Computed trials of an antibody Fv against the thioesterase PaaI

The target is acyl-coenzyme A thioesterase PaaI from Actinomycetota.
Target sequence: MQRDRASAALGMTVQVDEPGRAVVSMVVRDDMLNGFSITHGGMMFSLADTAFALACNEDDRVTVAAGADITFLKSTTAGQTLTATAVRRVISGRTGLYDVTVTDETGDAVAEFRGRSVITNRA
Starting antibody Fv, with H: for the heavy chain and L: for the light chain, each numbered sequentially: VH: EVQLVESGGGLVQPGGSLRLSCAASGFLFWKSVIHWVRQAPGKGLEWVASIQLYFGTTYYADSVKGRFTISADTSKNTAYLQMNSLRAEDTAVYYCARGLQGGVVRDAFAYWGQGTLVTVSS VL: DIQMTQSPSSLSASVGDRVTITCRASQSISSYLAWYQQKPGKAPKLLIYSASTLQSGVPSRFSGSRSGTDFTLTISSLQPEDFATYYCQQAYSPLSTFGQGTKVEIK

Structure prediction before any mutation:
């Protein structure tokens, strides 16, 4: 697996990395805002997706994303610390479902994300 | 089983360079953090450098900053410590280590290699 | 820089003794404190993490505790295999630091 250049550019840090569970945080910078001076939805997606990628790669088998959706619940802005918590919901065969909640510093949910993963045959 | 194996130690003159390797197996290397810790003969443990491989983020002790570079090759499951401008006080056994949680920098070091000796002497 | 001050630097004890080693942090590190055992010629072995959580496979005679910035490793009944050097480590900062070590010797 190559280094995740997109996540590195966004200044993400890993707080938890356990089988089926990952927590990643990111401080929202001014260059992450949209034209309304709120956090760009793509930045929220990137944070949630990073937590999902770490959580779904639980063992030596490579697991890839098959799809994802996100619902934005509350706006955020520069200076806030966002935390994405990814947890395994279920694995059925080679397909996994993972839920990611993005919270602000108060613990309020600001986005909900669901990722669908596929375990590959490659180790 | 998590395994870490250091290599590349040896005798080198002051001002010289040496590259240490840490071959890893039994865990997902590409998302992990690798640490280097050294121990001078008869002395205590000193953390040297860390790399979070998923992001490529590096951390260095002040004593080695500017002289040592930590890196990795995920295709070979191997981390490296490039040591330049070596000094007598760099003489130590160098260990590589991994935390309890593979991707977390702020962690206790649960897995250690056997160490490789670096001797810096005229 | 977070300094870890460990005491004593050495101690002599007999099999069966209760042994206590302390480590003081120069600032708050929450419970991000680990204890290691090291025997001559060997790599360190993790005993305790998060100040008081016993690592898998470590005997229950080892325990850890925290009071503010003071941390204690206790061996309730010293065994022959426990003669070693012990280190504390703060994992609060990415710039990790170790105490200077405590050598436990046979009396």
């Amino acid at each position: 697996m190559q280094r995740d250049r997109a996540s590195a550019a966004l200044g993400m840090t890993v707080q938890v990395d356990e089988p089926g569970r990952a927590v990643v945080s990111m401080v929202v910078r001014d260059d992450m805002l949209n034209g309304f001076s709120i956090t760009h939805g793509g930045m929220m997606f990137s944070l949630a997706d990073t937590a999902f990628a770490l959580a779904c790669n639980e063992d030596d088998r490579v697991t890839v994303a098959a799809g994802a959706d996100i619902t934005f619940l509350k706006s955020t802005t520069a200076g806030q610390t966002l935390t994405a918590t990814a947890v395994r919901r279920v694995i059925s065969g080679r397909t996994g479902l993972y839920d990611v909640t993005v919270t602000d510093e108060t613990g309020d949910a600001v986005a909900e994300f669901r990722g669908r993963s596929v375990i590959t045959n490659r180790a | 089983e998590v395994q870490l194996v250091e290599s590349g130690g040896g005798l080198v003159q002051p001002g010289g360079s040496l590259r240490l390797s840490c071959a890893a197996s039994g865990f997902l290397f590409w998302k992990s953090v690798i640490h280097w810790v050294r121990q001078a003969p008869g002395k205590g443990l000193e953390w040297v450098a860390s790399i979070q491989l998923y992001f490529g983020t590096t951390y260095y002790a002040d004593s080695v900053k500017g002289r040592f570079t930590i890196s990795a090759d995920t295709s070979k499951n191997t981390a490296y410590l490039q040591m330049n401008s070596l000094r007598a006080e760099d003489t130590a056994v160098y260990y590589c280590a991994r935390g309890l949680q593979g991707g977390v920098v702020r962690d206790a070091f649960a897995y250690w290699g056997q160490g490789t000796l670096v001797t810096v002497s005229s | 820089d977070i300094q870890m001050t460990q005491s004593p630097s050495s101690l002599s004890a007999s099999v069966g003794d209760r042994v206590t080693i302390t480590c003081r942090a120069s600032q708050s590190i929450s419970s991000y404190l680990a204890w290691y055992q090291q025997k001559p010629g060997k790599a360190p072995k993790l005993l305790i993490y998060s100040a008081s959580t016993l690592q898998s496979g470590v005997p229950s005679r080892f325990s850890g505790s925290r009071s503010g910035t003071d941390f204690t490793l206790t061996i309730s009944s010293l065994q022959p295999e426990d003669f070693a050097t012990y280190y504390c480590q703060q994992a609060y900062s990415p710039l990790s630091t170790f105490g200077q070590g405590t050598k436990v010797e046979i009396k």
Every structure and binding effect described here is a computer prediction, and none has been measured.

1. What happens when the starting design takes three substitutions together, H:W30Y and H:K31R in CDR-H1 and H:V104I in CDR-H3?
Result: Predicted affinity is essentially unchanged, so the starting design remains the running best. H:W30 packs against the target's M1 and N57, while H:Y30 only grazes N57. H:R31 keeps everything H:K31 does: a salt bridge with the target's D17, side-chain hydrogen bonds to the backbone of L54 and N57, and packing on L54. H:I104 reaches the target's V14 and Q15 as well as V16, the only one H:V104 touches. Elsewhere, H:L28 loses its packing on N57 and the backbone of H:G103 loses a hydrogen bond to D17. A likely reason for the tie is that arginine preserves lysine's positive charge opposite D17.

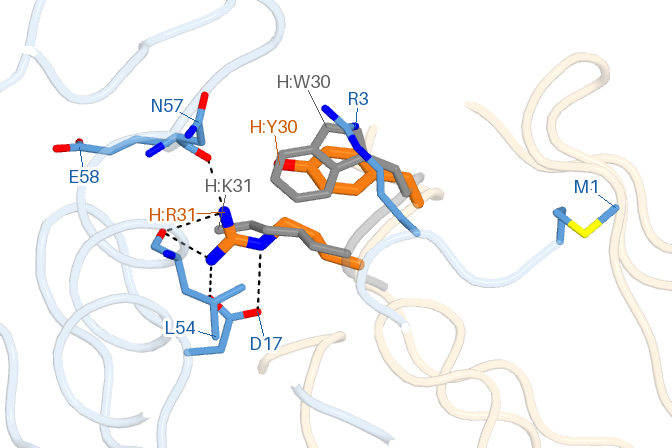
In this close-up of H:K31R and H:W30Y, the old side chains are gray, the new ones orange and the target's residues blue, including M1, D17, L54 and N57. These views use one predicted model apiece and draw its polar contacts as dashes; only those that persist from model to model count as bonds in the text.

2. What happens when the running best takes H:K31S in CDR-H1 with H:Y54L and H:G56K in CDR-H2?
Result: The trio is inferior by the score, and by a wide margin; none of it is kept. In the running best, H:K31 bridges to the target's D17 and bonds to the backbone of L54 and N57. H:Y54 packs on the target's D4 and L54 and hydrogen-bonds to D4 through both backbone and side chain, while H:G56 makes slight contact with R3. For the variant, the model settles on no trustworthy placement, so no new contacts can be read. Serine's lack of a charge to pair with D17 may contribute, but the three changes are not separated.

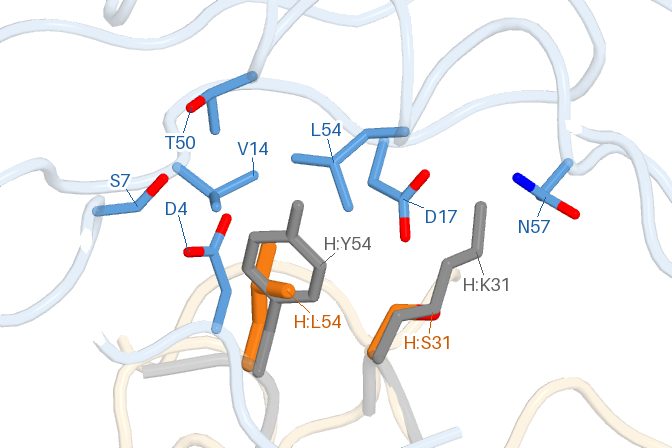
H:Y54L and H:K31S are laid onto the earlier design's pose, near the target's D4, D17, L54 and N57.

3. What happens when three CDR-H2 positions change at once, through H:L53F, H:F55L and H:G56Y?
Result: This combination is expected to hurt binding, by a clear but not extreme amount, and the running best stays as it was. H:F53 and H:Y56 both pack on the target's R3, which H:L53 and H:G56 only brush, and H:Y54 gains contact with M1. Against that, H:F55 packs on the target's S7, A8, M12, V14 and T50, whereas H:L55 keeps only S7 and V14. H:L28 also loses N57. The smaller leucine probably fills this patch less well, and the added contacts with R3 do not make up the difference.

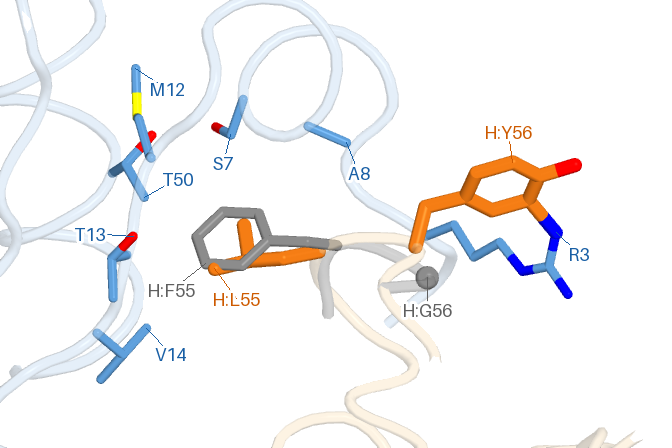
H:F55L and H:G56Y are shown in close-up with the target's R3, S7, A8, M12, V14 and T50.

4. What happens when H:F55M in CDR-H2 is paired with H:G102R in CDR-H3?
Result: The pair is superior by the score, and both substitutions carry forward in a new running best. H:M55 holds on to the target's S7, A8 and M12 but gives up V14 and T50. H:G102 hardly meets D17; H:R102 packs on it, forms a salt bridge with it and hydrogen-bonds to the backbone of D17 and E58. Some contacts disappear: H:L28 with N57, H:K31's packing on L54, and H:Q101's bond to the D17 backbone. A positive side chain facing the acidic D17 is a plausible source of the gain, though neither substitution is tested alone.

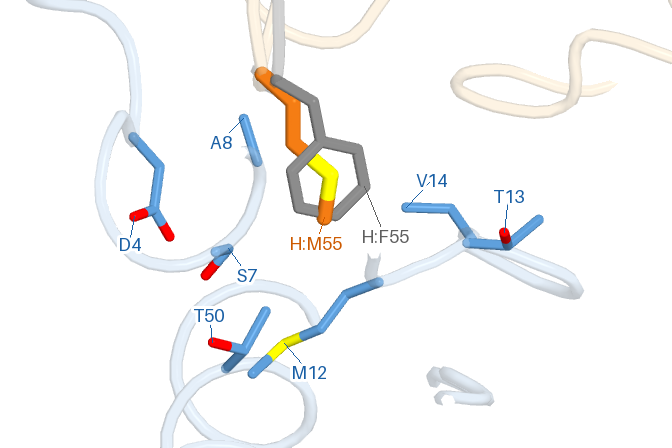
H:F55M is shown in close-up with the target's S7, A8, M12, V14 and T50.

5. What happens when the running best takes H:Y54G in CDR-H2 and H:G103M in CDR-H3?
Result: Predicted affinity decreases sharply, and neither substitution is kept. H:G54 retains the backbone-to-backbone hydrogen bond with the target's D4 but loses the side-chain bond and the packing on D4 and L54. H:M103, by contrast, packs on V14, D17 and L54, where H:G103 barely meets V14. Nearby, H:Q101 regains its bond to the D17 backbone, H:V104 packs on V16, and H:R102 trades the D17 backbone for that of N57; H:W30 loses N57. The likeliest weakness is the missing aromatic ring at position 54, since the contacts gained in CDR-H3 do not rescue the design.

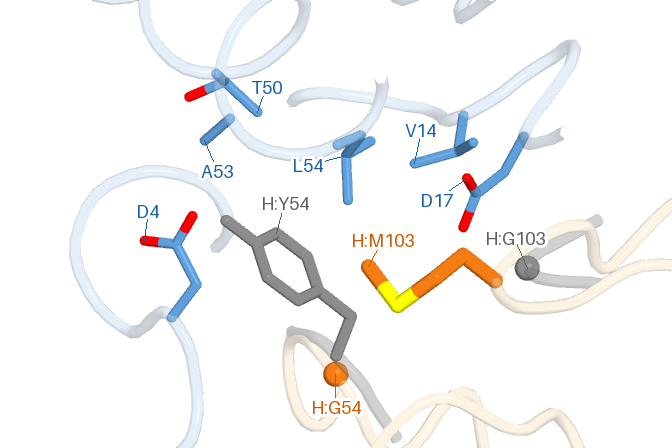
H:Y54G and H:G103M are shown in close-up with the target's D4, V14, D17, T50 and L54.

6. What happens when H:Y54F in CDR-H2 joins H:G103S and H:V105P in CDR-H3?
Result: The set is expected to enhance affinity, by a plain margin, and all three substitutions join the running best. H:F54 gives up tyrosine's side-chain bond to the target's D4, yet keeps the backbone bond, still packs on D4 and L54, and adds T50. H:S103 packs on V14 and D17 and hydrogen-bonds to D17, while H:P105 makes only light contact with V14. H:V104 also packs on V14, and H:R106 bonds to Q15. The cost is H:R102's salt bridge with D17 and its bond to the D17 backbone. Serine's small polar side chain may offset that loss, but the three effects cannot be divided.

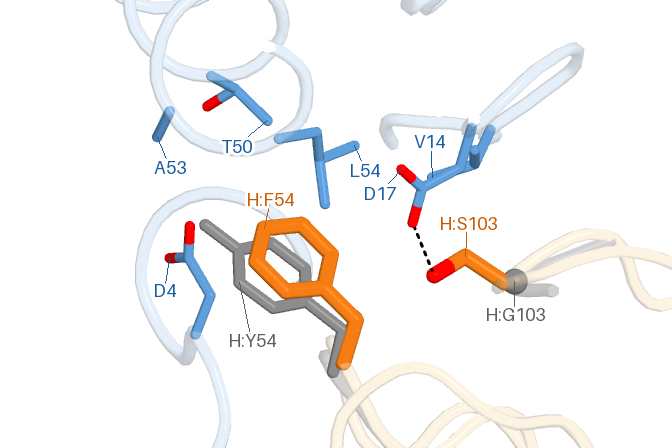
H:Y54F and H:G103S are shown in close-up with the target's D4, V14, D17, T50 and L54.

7. What happens when H:K31R in CDR-H1 is combined with H:R106H in CDR-H3?
Result: The pair is far inferior by the score, and the running best is unchanged. H:R31 reproduces lysine's salt bridge with the target's D17 and its bonds to the backbone of L54 and N57. H:H106 has no lasting contact, whereas H:R106 hydrogen-bonds to Q15. H:Q52 and H:M55 gain packing on V14, and the backbone of H:M55 bonds to R3, but H:L28 loses D59, H:W30 loses N57 and H:F54 loses T50. Because H:K31R sits in the neutral first trial, suspicion falls on the shorter histidine, though the surrounding design differs.

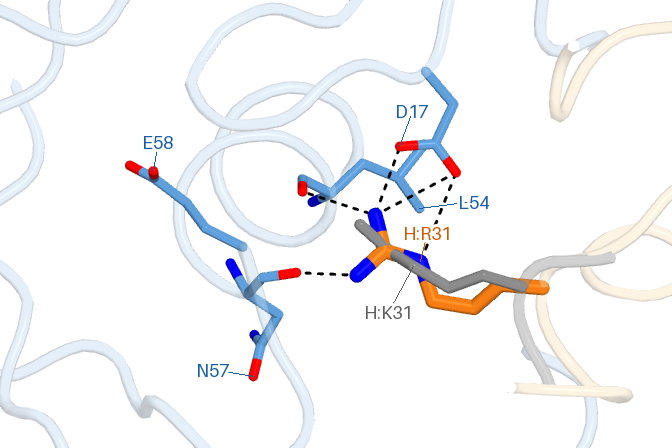
H:K31R is shown in close-up with the target's D17, L54, N57 and E58.

8. What happens when two neighbouring parts of CDR-H3 change, through H:S103T and H:P105N?
Result: Both together are expected to reduce affinity greatly, so neither is adopted. H:S103 packs on the target's V14 and D17 and hydrogen-bonds to D17; H:P105 just meets V14. The model finds no reliable position for the variant, which leaves its contacts unknown. Threonine keeps the hydroxyl but is bulkier, which may matter in a tight spot; asparagine in place of proline could equally be responsible.

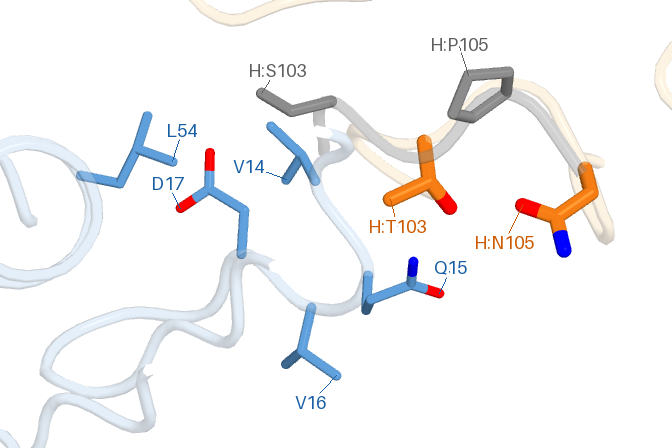
H:S103T and H:P105N are shown in close-up with the target's V14, Q15, V16, D17 and L54.

9. What happens when H:L53A in CDR-H2 is tried with H:P105L in CDR-H3?
Result: Predicted affinity falls by a large amount, and the running best holds. The edited residues touch little in either design: H:L53 and H:A53 both just reach the target's R3, and H:P105's faint contact with V14 vanishes with leucine. Around them, H:R102 stops packing on D17 and H:V104 on V14. In return, H:K31 packs on L54, H:Q101 bonds to the D17 backbone, and the backbone of H:M55 bonds to R3. These modest exchanges do not explain so large a drop.

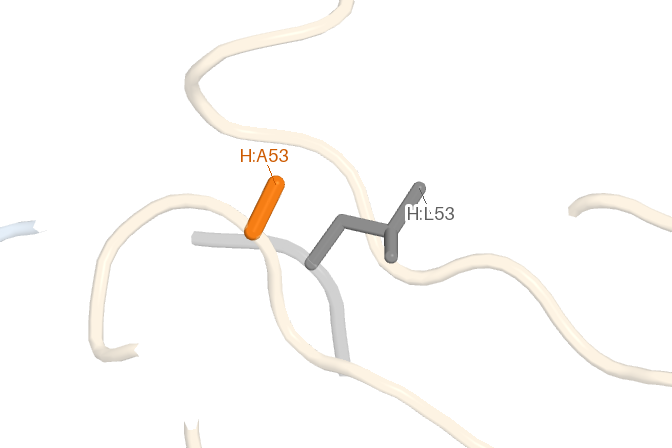
H:L53A is shown in close-up, with no target residue close enough to be drawn.

10. What happens when H:L53R and H:F54T in CDR-H2 are combined with H:V104I in CDR-H3?
Result: The combination is inferior by the score, again by a wide margin, and is set aside. H:L53 merely skims the target's R3. H:F54 packs on D4, T50 and L54 and shares a backbone bond with D4, and H:V104 packs on V14, Q15 and V16. No dependable arrangement emerges for the variant. The loss of the ring at position 54 is a reasonable suspect, as threonine is smaller and not aromatic; H:V104I is also part of the neutral first trial, though in a different design.

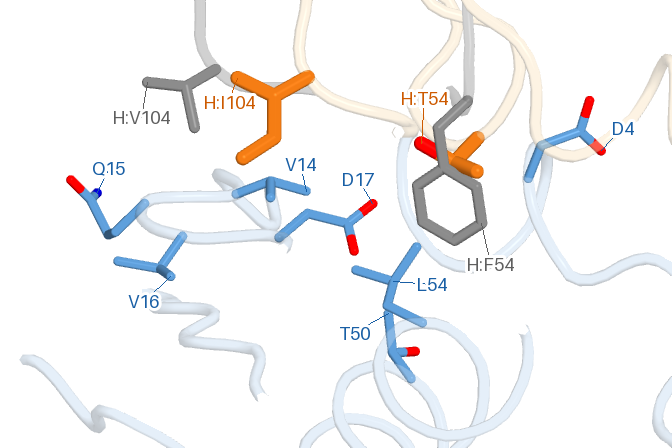
H:F54T and H:V104I are shown in close-up with the target's D4, V14, Q15, V16, T50 and L54.

11. What happens when H:M55F in CDR-H2 is joined by H:S103G and H:R106N in CDR-H3?
Result: This trio is expected to hurt badly, and the running best is retained. H:M55 packs on the target's S7, A8 and M12, H:S103 packs on V14 and D17 and bonds to D17, and H:R106 bonds to Q15. The variant's pose is too uncertain to show what replaces them. Phenylalanine is the starting residue at 55, where it packs well, so it is not an obvious culprit. Glycine has no side chain with which to bond to D17, which may be part of the problem.

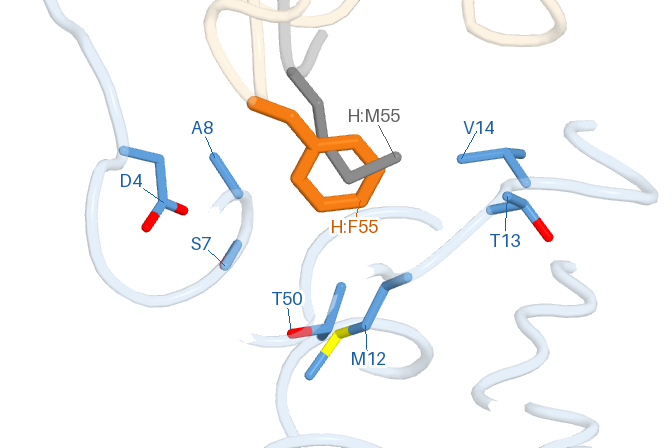
H:M55F is shown in close-up with the target's S7, A8, M12, V14 and T50.

12. What happens when CDR-H3 takes H:R102M and H:V104P?
Result: Predicted affinity drops steeply, and both substitutions are discarded. H:R102 packs on the target's D17 and P19 and hydrogen-bonds to the backbone of E58, while H:V104 packs on V14, Q15 and V16. The model cannot place the variant with confidence. Methionine is uncharged and cannot replace arginine's hydrogen bond, a likely handicap, but proline at 104 may matter as much.

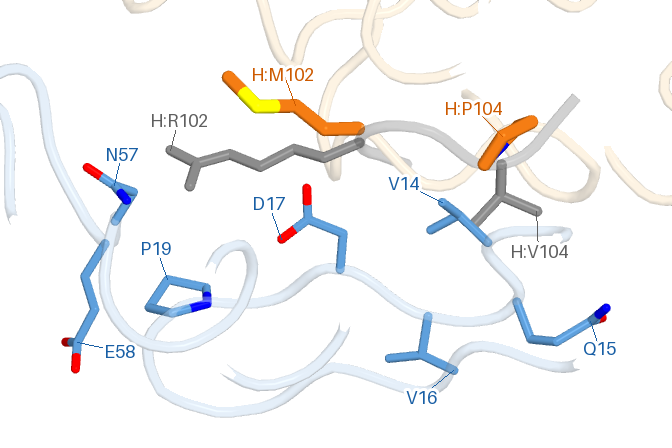
H:R102M and H:V104P are shown in close-up with the target's V14, Q15, V16, D17, P19 and E58.

13. What happens when CDR-H1 takes H:L28P and H:W30D?
Result: The pair is far inferior by the score, and the running best does not change. H:L28 packs on the target's D59 and D60, and H:W30 on M1 and N57. With the variant's placement unresolved, the fate of those contacts is unclear. Aspartate brings a negative charge close to an acidic stretch of the target, which is probably unfavorable, though the proline is not ruled out.

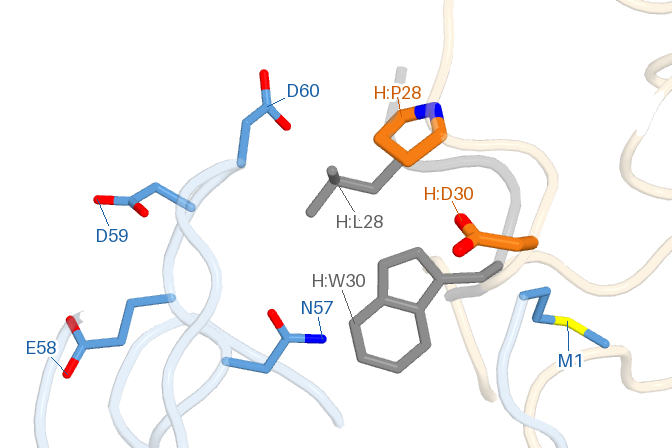
H:W30D and H:L28P are shown in close-up with the target's M1, N57, E58, D59 and D60.

14. What happens when H:S103K and H:V104F are made side by side in CDR-H3?
Result: Together they are expected to reduce affinity strongly, and neither is kept. H:S103 packs on the target's V14 and D17 and bonds to D17; H:V104 packs on V14, Q15 and V16. Once more the prediction yields no firm pose. Lysine's charge should suit D17, so charge alone does not account for the result. Both new side chains are much larger, and crowding is a fair guess.

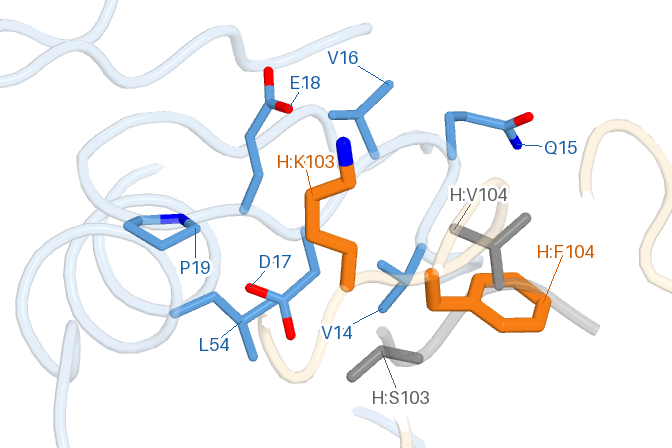
H:V104F and H:S103K are shown in close-up with the target's V14, Q15, V16, D17 and L54.

The overall best is the design reached in trial 6, carrying H:Y54F, H:F55M, H:G102R, H:G103S and H:V105P. It is predicted to be far better than the starting design, with a confidently modelled interface.
Final design: VH: EVQLVESGGGLVQPGGSLRLSCAASGFLFWKSVIHWVRQAPGKGLEWVASIQLFMGTTYYADSVKGRFTISADTSKNTAYLQMNSLRAEDTAVYYCARGLQRSVPRDAFAYWGQGTLVTVSS VL: DIQMTQSPSSLSASVGDRVTITCRASQSISSYLAWYQQKPGKAPKLLIYSASTLQSGVPSRFSGSRSGTDFTLTISSLQPEDFATYYCQQAYSPLSTFGQGTKVEIK

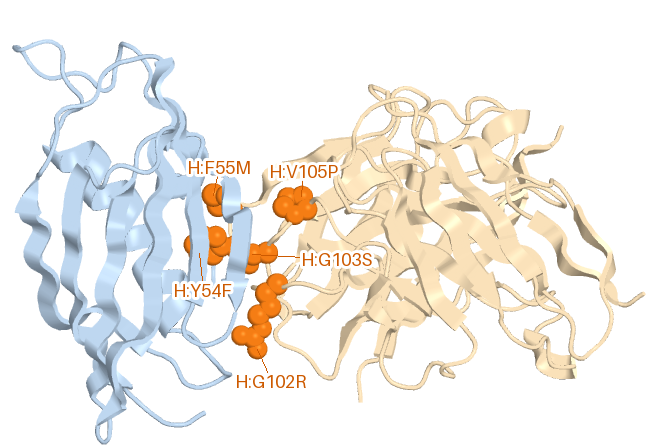
The whole final complex is shown with the target pale blue, the binder pale orange and the side chains that differ from the start as orange spheres.

What this target wants from a binder

The predictions favor a heavy-chain interface built around the target's D17, with greasy contacts on either side. At H:31, they favor a positive side chain: lysine and arginine make the same contacts with D17, L54 and N57, while serine appears only in a failed combination. At H:54, an aromatic ring looks important. Tyrosine and phenylalanine both serve, whereas leucine, glycine and threonine all occur in variants that fall far behind.

At H:55, a sizeable greasy side chain that covers S7, A8 and M12 is favored; methionine and phenylalanine do this, and leucine covers less. At H:102, arginine is the better-supported choice beside D17, P19 and E58, though always tested with partners. At H:103, small and polar serine fits best so far; glycine serves in the earlier designs, but glycine, threonine, lysine and methionine all feature in large losses. At H:104, valine is a safe choice and isoleucine may be tolerated, while proline and phenylalanine look risky.

H:R106, with its bond to Q15, seems worth keeping, as does proline at H:105, on less direct evidence. In CDR-H1, H:L28 and H:W30 suit the M1 and N57 to D60 region, where a negative charge is best avoided. Extra contact with R3 is a poor trade for coverage at H:55. Most substitutions were tested in groups, so these preferences are leads to test singly.